A nanobody against a DUF7344 domain protein

The starting design was a nanobody of 112 residues, modelled against a largely helical surface of a DUF7344 domain-containing protein from Halobacteria.

Target sequence: MPRPQSPTLDVETIHTLLSSGTRRAVLESLRTVDRTTPKELSRQIASSEHNYRTADAGSTTRRSVSIALVHNHLPRLDAHDVVDYRHQDGVVMPGANFDDLESFLERLEHRE

Starting nanobody: EVQLVESGGGLVQAGGSLRLSCVASGINIVTYAFAWYRQPPGNERDWVATINGEELYYADSVKGRFTVSRDNAKNTLYLQMNSLEPEDTATYYCWDFRGDIWGQGTLVTVSS

Structure prediction before any mutation:
Amino acid sequence: MPRPQSPTLDVETIHTLLSSGTRRAVLESLRTVDRTTPKELSRQIASSEHNYRTADAGSTTRRSVSIALVHNHLPRLDAHDVVDYRHQDGVVMPGANFDDLESFLERLEHRE
Amino acid sequence: EVQLVESGGGLVQAGGSLRLSCVASGINIVTYAFAWYRQPPGNERDWVATINGEELYYADSVKGRFTVSRDNAKNTLYLQMNSLEPEDTATYYCWDFRGDIWGQGTLVTVSS
């Protein structure tokens, strides 16, 4: 059964969601896999090279990233249907608005 | 290393104008997308405007009052702010969509 039609993302929401490197990393992960978990995301994000550029260079941990994912980033993405964050098993999957946000980000990143 | 340095902020009375600058190094402002964000005191960072090639996007709150432009020879992005209101008071940042590094920003205070 198809999901109910979700509201489209407006430009202000798109830019709010994209302003976080952690949220962009979630999108990057879901670009290549159909599902993931906060544990796997935190592992990937904590080990990423761009994390050394934060104000707390070298201090980002899997635990701090996992807390931010579970309590902030994933709920925000889920609230706008960019991801589907399943409470029962903690699975994260692309939501109804995932492709629209990804397409917008790809244009802004201009990968040549 | 990419660096973005904002300047041009100051104290201005409501109805006034300011032009902010963002000098980029390590990245070409012609090729990549850039945005202005602002952080009002005690609040989260809000999106203001985006430039990507000839694409221009503005938050509804600033449309008609703010204009983004660039000087390619100086690798510099500008935000022209007209008809300033007290609610425009914030620290303004420029950002290139690919990193999590935000500079110190430039403070704009609009007095009534």

Numbering ran sequentially along each chain, without an antibody scheme. The nanobody's framework residues Y37 and W47, with T50 and Y57 of CDR2, lay along the target's V11, E12, H15 and S19. CDR2 also reached the target's F104, R107 and L108, while CDR3 sat beside its R24.

All structures and effects here were computed, not measured, with each outcome resting on how a structure prediction model scored the interface. Each variant carried mutations in the nanobody and was compared with the parent sequence, the best design up to that point.

1. The first variant was T50W/Y57S. T50 had hydrogen-bonded to target H15, while Y57 had rested on target V11 and F104 and hydrogen-bonded to R107. Predicted binding was greatly reduced. The nanobody could not be placed with confidence, perhaps because tryptophan crowded the histidine, serine left a hydrophobic patch bare, or both.

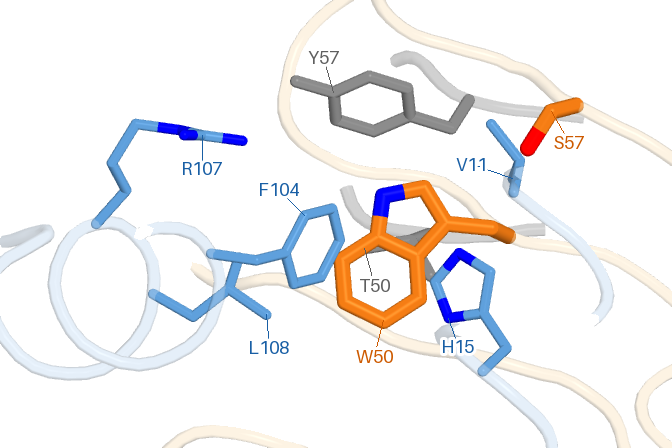
T50W/Y57S, with old side chains in gray, new ones in orange, and target V11, H15, F104, R107 and L108 in blue. Throughout, dashed lines are the polar contacts of just the one model drawn; the text counts only contacts that most of the models share.

2. Next came T31N/F97L. T31 had no steady partner, whereas F97 lay against target H15 and L108, its backbone hydrogen-bonded to R24. The pair was predicted to be harmless but offered no real gain, so it was not kept. N31 met target R111, and L97 retained L108 and the backbone bond, suggesting that an aromatic ring was dispensable here.

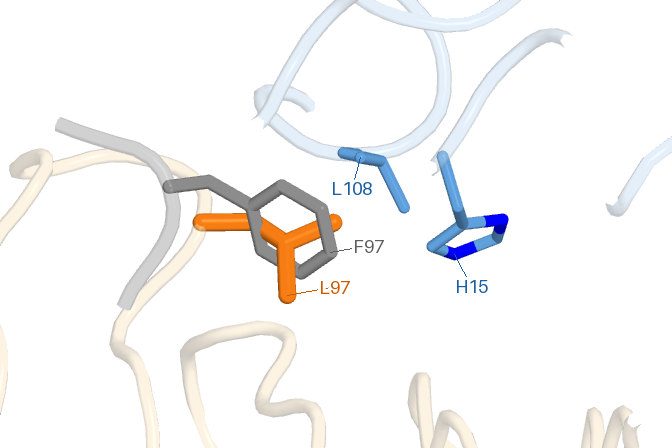
F97L beside target H15 and L108.

3. Y32F/Y57G changed two tyrosines, the first without a steady contact and the second touching target V11, F104 and R107. Predicted binding was weaker. F32 grazed target R111, and G57 held on to nothing. Losing the ring at 57 seemed the likelier cause, though it was not tested alone.

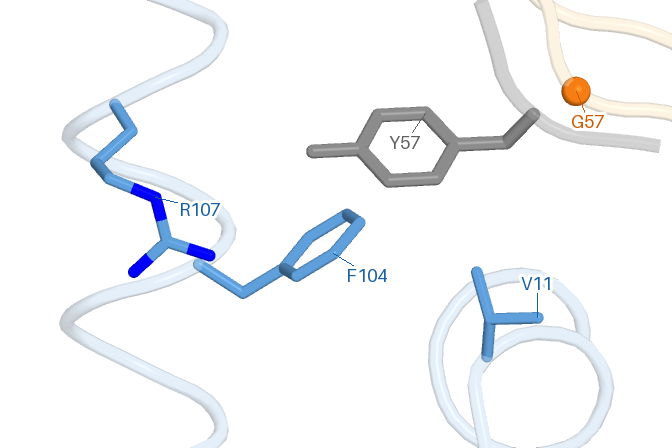
Y57G with target V11, F104 and R107.

4. In F97W/I101W, tryptophans replaced the phenylalanine on target H15 and L108 and an isoleucine with no lasting contact. This was predicted to be harmful. W101 found no partner, while W97 leaned on target L105 and L108 but gave up H15 and the backbone bond to R24. The larger ring may have displaced the loop.

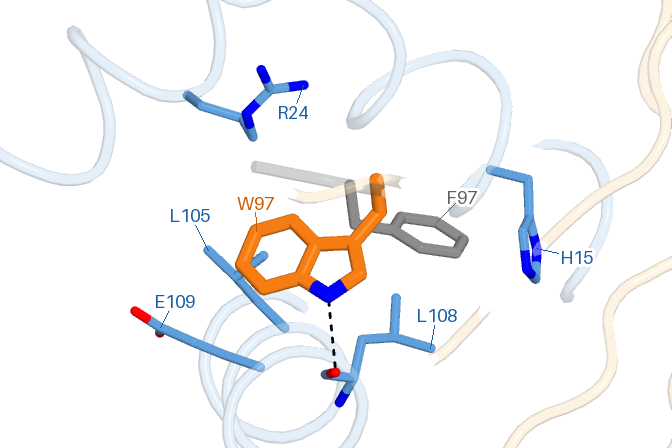
F97W among target H15, R24, L105, L108 and E109.

5. F97W/R98Q altered the same phenylalanine along with its neighbour, which had brushed target R24 and E109. Predicted binding fell sharply. No reliable arrangement emerged, so bulk at 97 and loss of the arginine both remained possible causes.

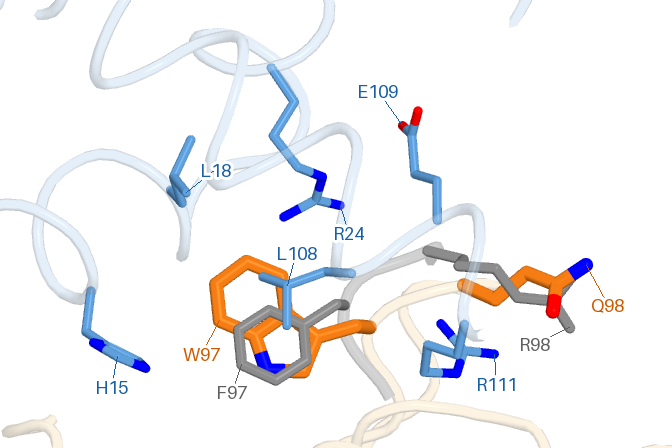
F97W/R98Q near target H15, R24, L108 and E109.

6. T50E/Y57W returned to the threonine on target H15 and the tyrosine over target V11 and F104. Predicted binding was much weaker. The complex was too uncertain to read, but a charge in a close-packed spot or an oversized ring could each have spoiled the fit.

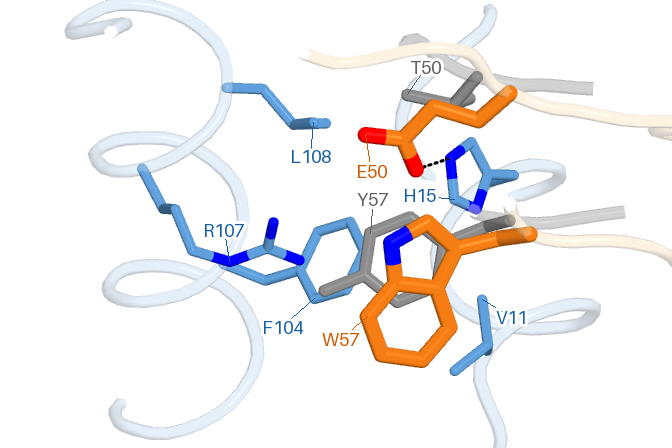
T50E/Y57W with target V11, H15, F104, R107 and L108.

7. G99W/D100Q lay in CDR3, where G99 had skimmed target R24 and D100 had formed a salt bridge with it, plus a hydrogen bond to the backbone of target G21. Predicted binding improved, and this variant became the parent sequence. Q100 lay along R24 and hydrogen-bonded to it, while W99 just reached target R53. A neutral amide could evidently stand in for the salt bridge, although neither mutation could be credited separately.

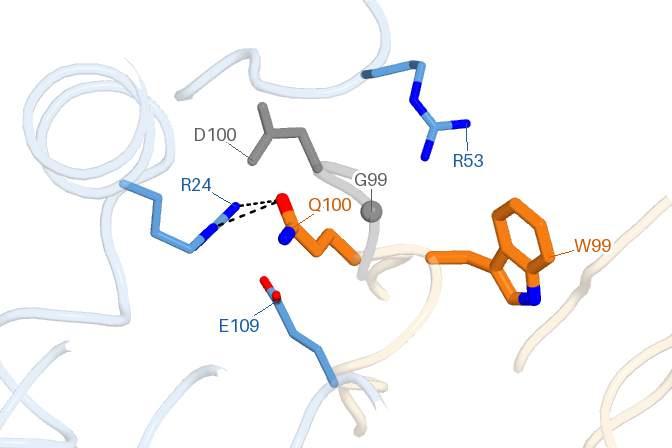
G99W/D100Q with target R24, R53 and E109, the old nanobody overlaid on the new pose.

8. A33R/W95E put charges where A33 had touched target L108 and W95 had rested against target R24. The pair was predicted to be very harmful. There was no trustworthy placement to inspect, but trading two nonpolar contacts for groups that prefer water was a plausible cost.

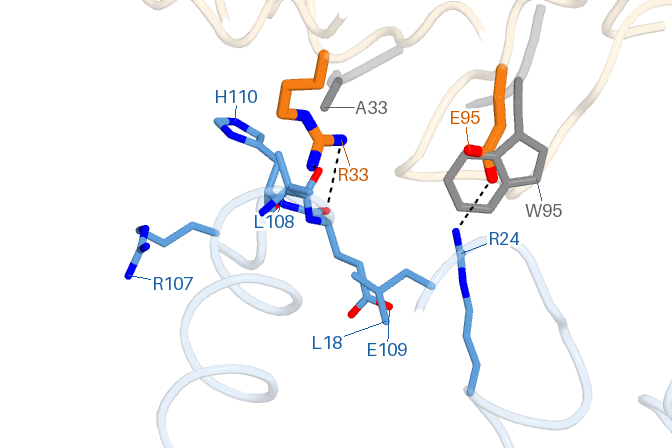
A33R/W95E near target L18, R24, R107 and L108.

9. In V30R/A59N, the valine had no regular contact and the alanine only just met target E12. Predicted binding was reduced. R30 remained unengaged, and N59 gained a hydrogen bond to E12, but the nanobody's D60 lost its backbone bond to that residue. The new bond may merely have displaced another, which did not fully explain the decline.

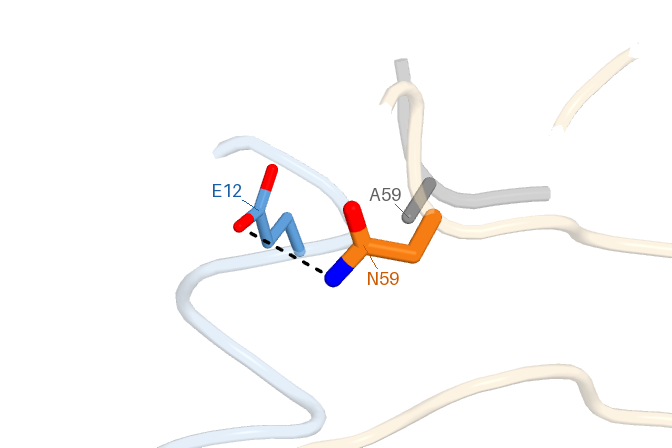
A59N beside target E12.

10. T50Q/R98F replaced the partner of target H15 and an arginine lightly touching target E109. A large reduction in predicted binding followed. Q50 still bonded to H15 and also reached L108, while F98 met target H110. Elsewhere, the nanobody's E44 and R45 gained hydrogen bonds to target N72 and S19, but its Y37 and Q100 lost theirs to H15 and R24. This suggested that the nanobody had shifted into a poorer fit.

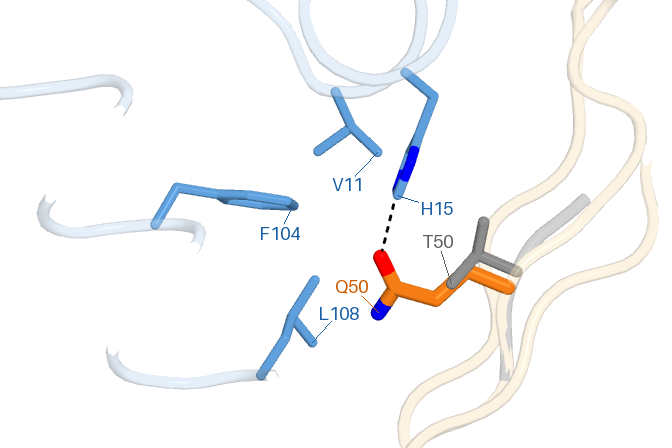
T50Q among target V11, H15, F104 and L108.

11. With N52T/R98Y, the same arginine changed alongside an asparagine that had contacted target L108 and hydrogen-bonded to R111. Predicted binding was far weaker. T52 kept L108 without the hydrogen bond, and Y98 only grazed E109. Shorter polar reach at 52, or the loss of positive charge near the target's glutamate, may have mattered.

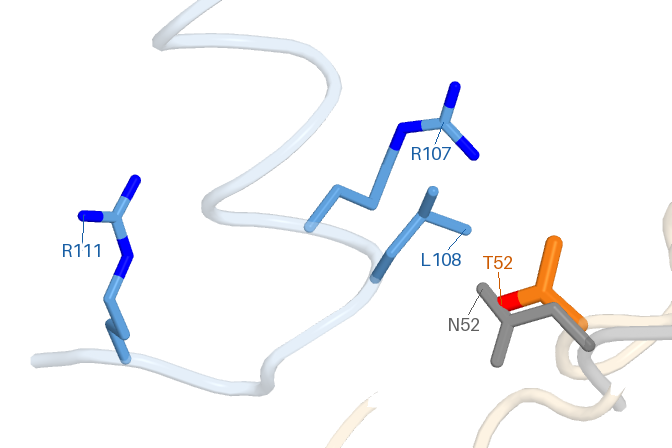
N52T with target R107, L108 and R111.

12. T50A/R98K removed the hydroxyl facing target H15 and exchanged one basic residue for another near target E109. Predicted binding dropped steeply, and no dependable pose was found. Since the charge was preserved, suspicion fell on the lost threonine, although lysine might also have been a poor substitute for arginine.

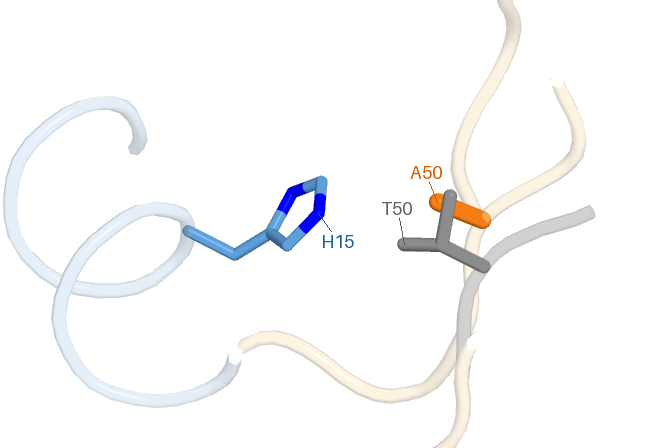
T50A beside target H15.

13. Y57R/R98Y changed the tyrosine covering target V11 and F104 and the arginine at the edge of target E109. The combination was predicted to be strongly harmful. R57 retained only V11, and Y98 made glancing contact with target E109 and H110. Arginine probably covered the hydrophobic patch poorly and may have been repelled by target R107.

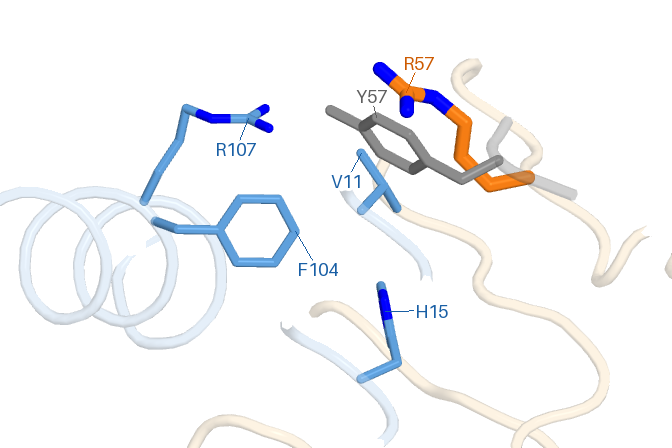
Y57R with target V11, H15, F104 and R107.

14. A33G/F97I trimmed two side chains that had both touched target L108, with F97 also on H15. Predicted binding was stronger, and both mutations joined the parent sequence. G33 scarcely reached L108, while I97 sat against it and made a backbone hydrogen bond to target R24. The nanobody's E55, W95 and R98 gained packing against target R107, S19 and E109 respectively, though Q100 lost its hydrogen bond. Less bulk may have let the surrounding surfaces settle closer.

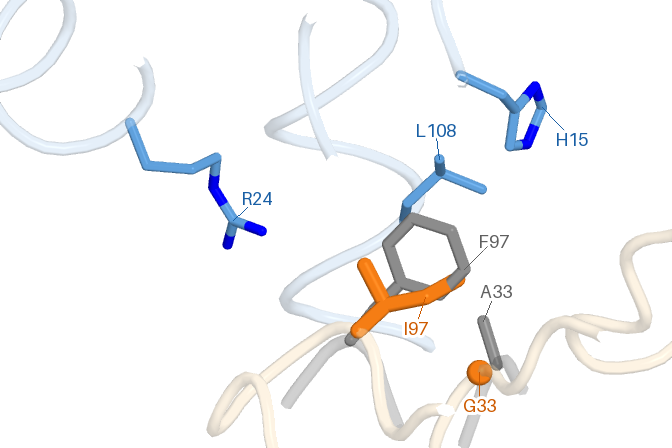
A33G/F97I with target H15, R24 and L108.

15. E54Q/Y57L altered an unengaged glutamate and the tyrosine spanning target V11, F104 and R107. Predicted binding weakened. Q54 made no steady contact, L57 only brushed target V11, H15 and F104, and the nanobody's E55 lost its packing against R107. Leucine apparently lacked the reach and hydroxyl that suited tyrosine to this site.

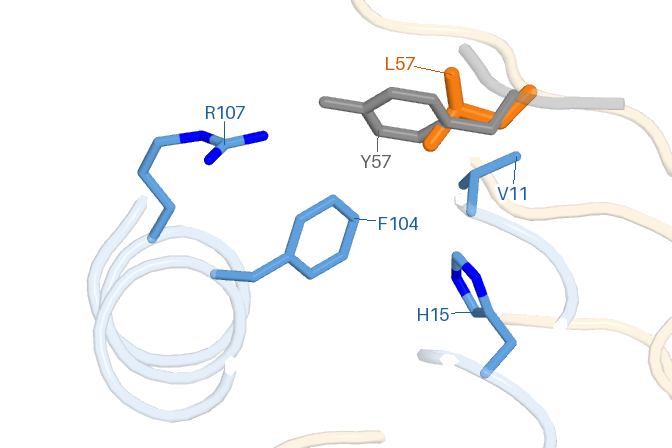
Y57L among target V11, H15, F104 and R107.

16. N52E/Q100D introduced two acids. N52 had touched target L108 and hydrogen-bonded to the backbone of R107, and Q100 had lain against target R24. Predicted binding was severely reduced, leaving no credible pose. Because the starting design had accommodated D100, E52 seemed the likelier problem, though the two were not separated.

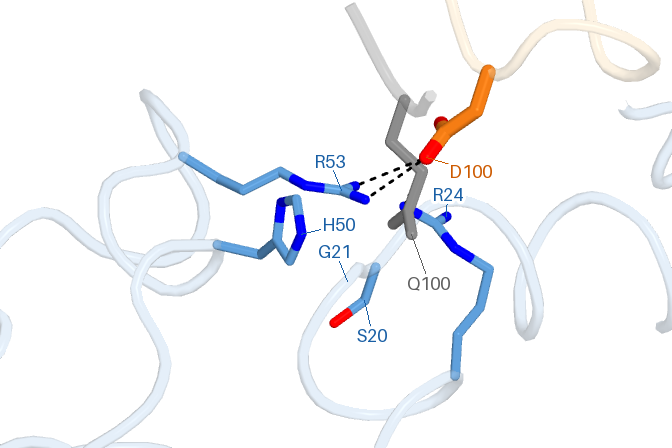
Q100D near target S20, G21, R24, H50 and R53.

The best design overall carried A33G/F97I/G99W/D100Q. Its predicted binding was much stronger than that of the starting nanobody, and its interface was modelled with moderate confidence.

Final nanobody: EVQLVESGGGLVQAGGSLRLSCVASGINIVTYGFAWYRQPPGNERDWVATINGEELYYADSVKGRFTVSRDNAKNTLYLQMNSLEPEDTATYYCWDIRWQIWGQGTLVTVSS

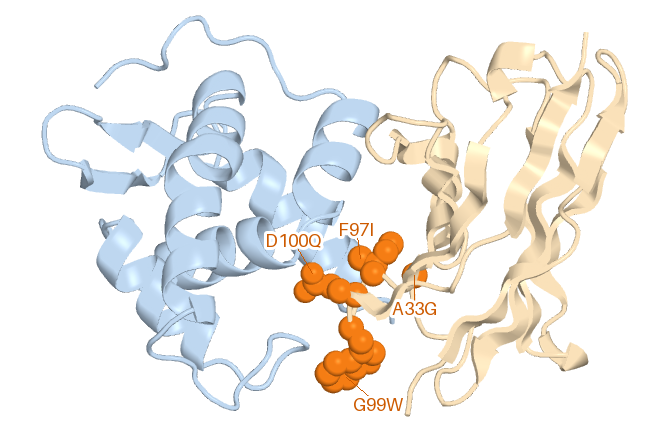
The whole final complex, with the target in pale blue, the nanobody in pale orange, and side chains that differ from the start as orange spheres.

So what did this target want from a binder? Mutations always came in pairs, so preferences at single positions remained inferences. The predictions favored a small hydroxyl-bearing threonine at 50 against target H15, a tyrosine at 57 to cover target V11 and F104 while bonding to R107, and an asparagine at 52 beside target L108. Around these, the nanobody's unmutated Y37 and W47 held the helix bearing H15, and its E44 and E55 formed salt bridges with target R76 and R107.

In CDR3, the predictions favored tryptophan at 95 over target L18 and S19, a medium aliphatic side chain at 97 together with glycine at 33 in CDR1, arginine at 98 near target E109, and tryptophan at 99 paired with glutamine at 100, the latter against target R24. They argued against extra bulk at 97, new charges at packed positions, and replacing the nanobody's T50, N52, Y57 or R98.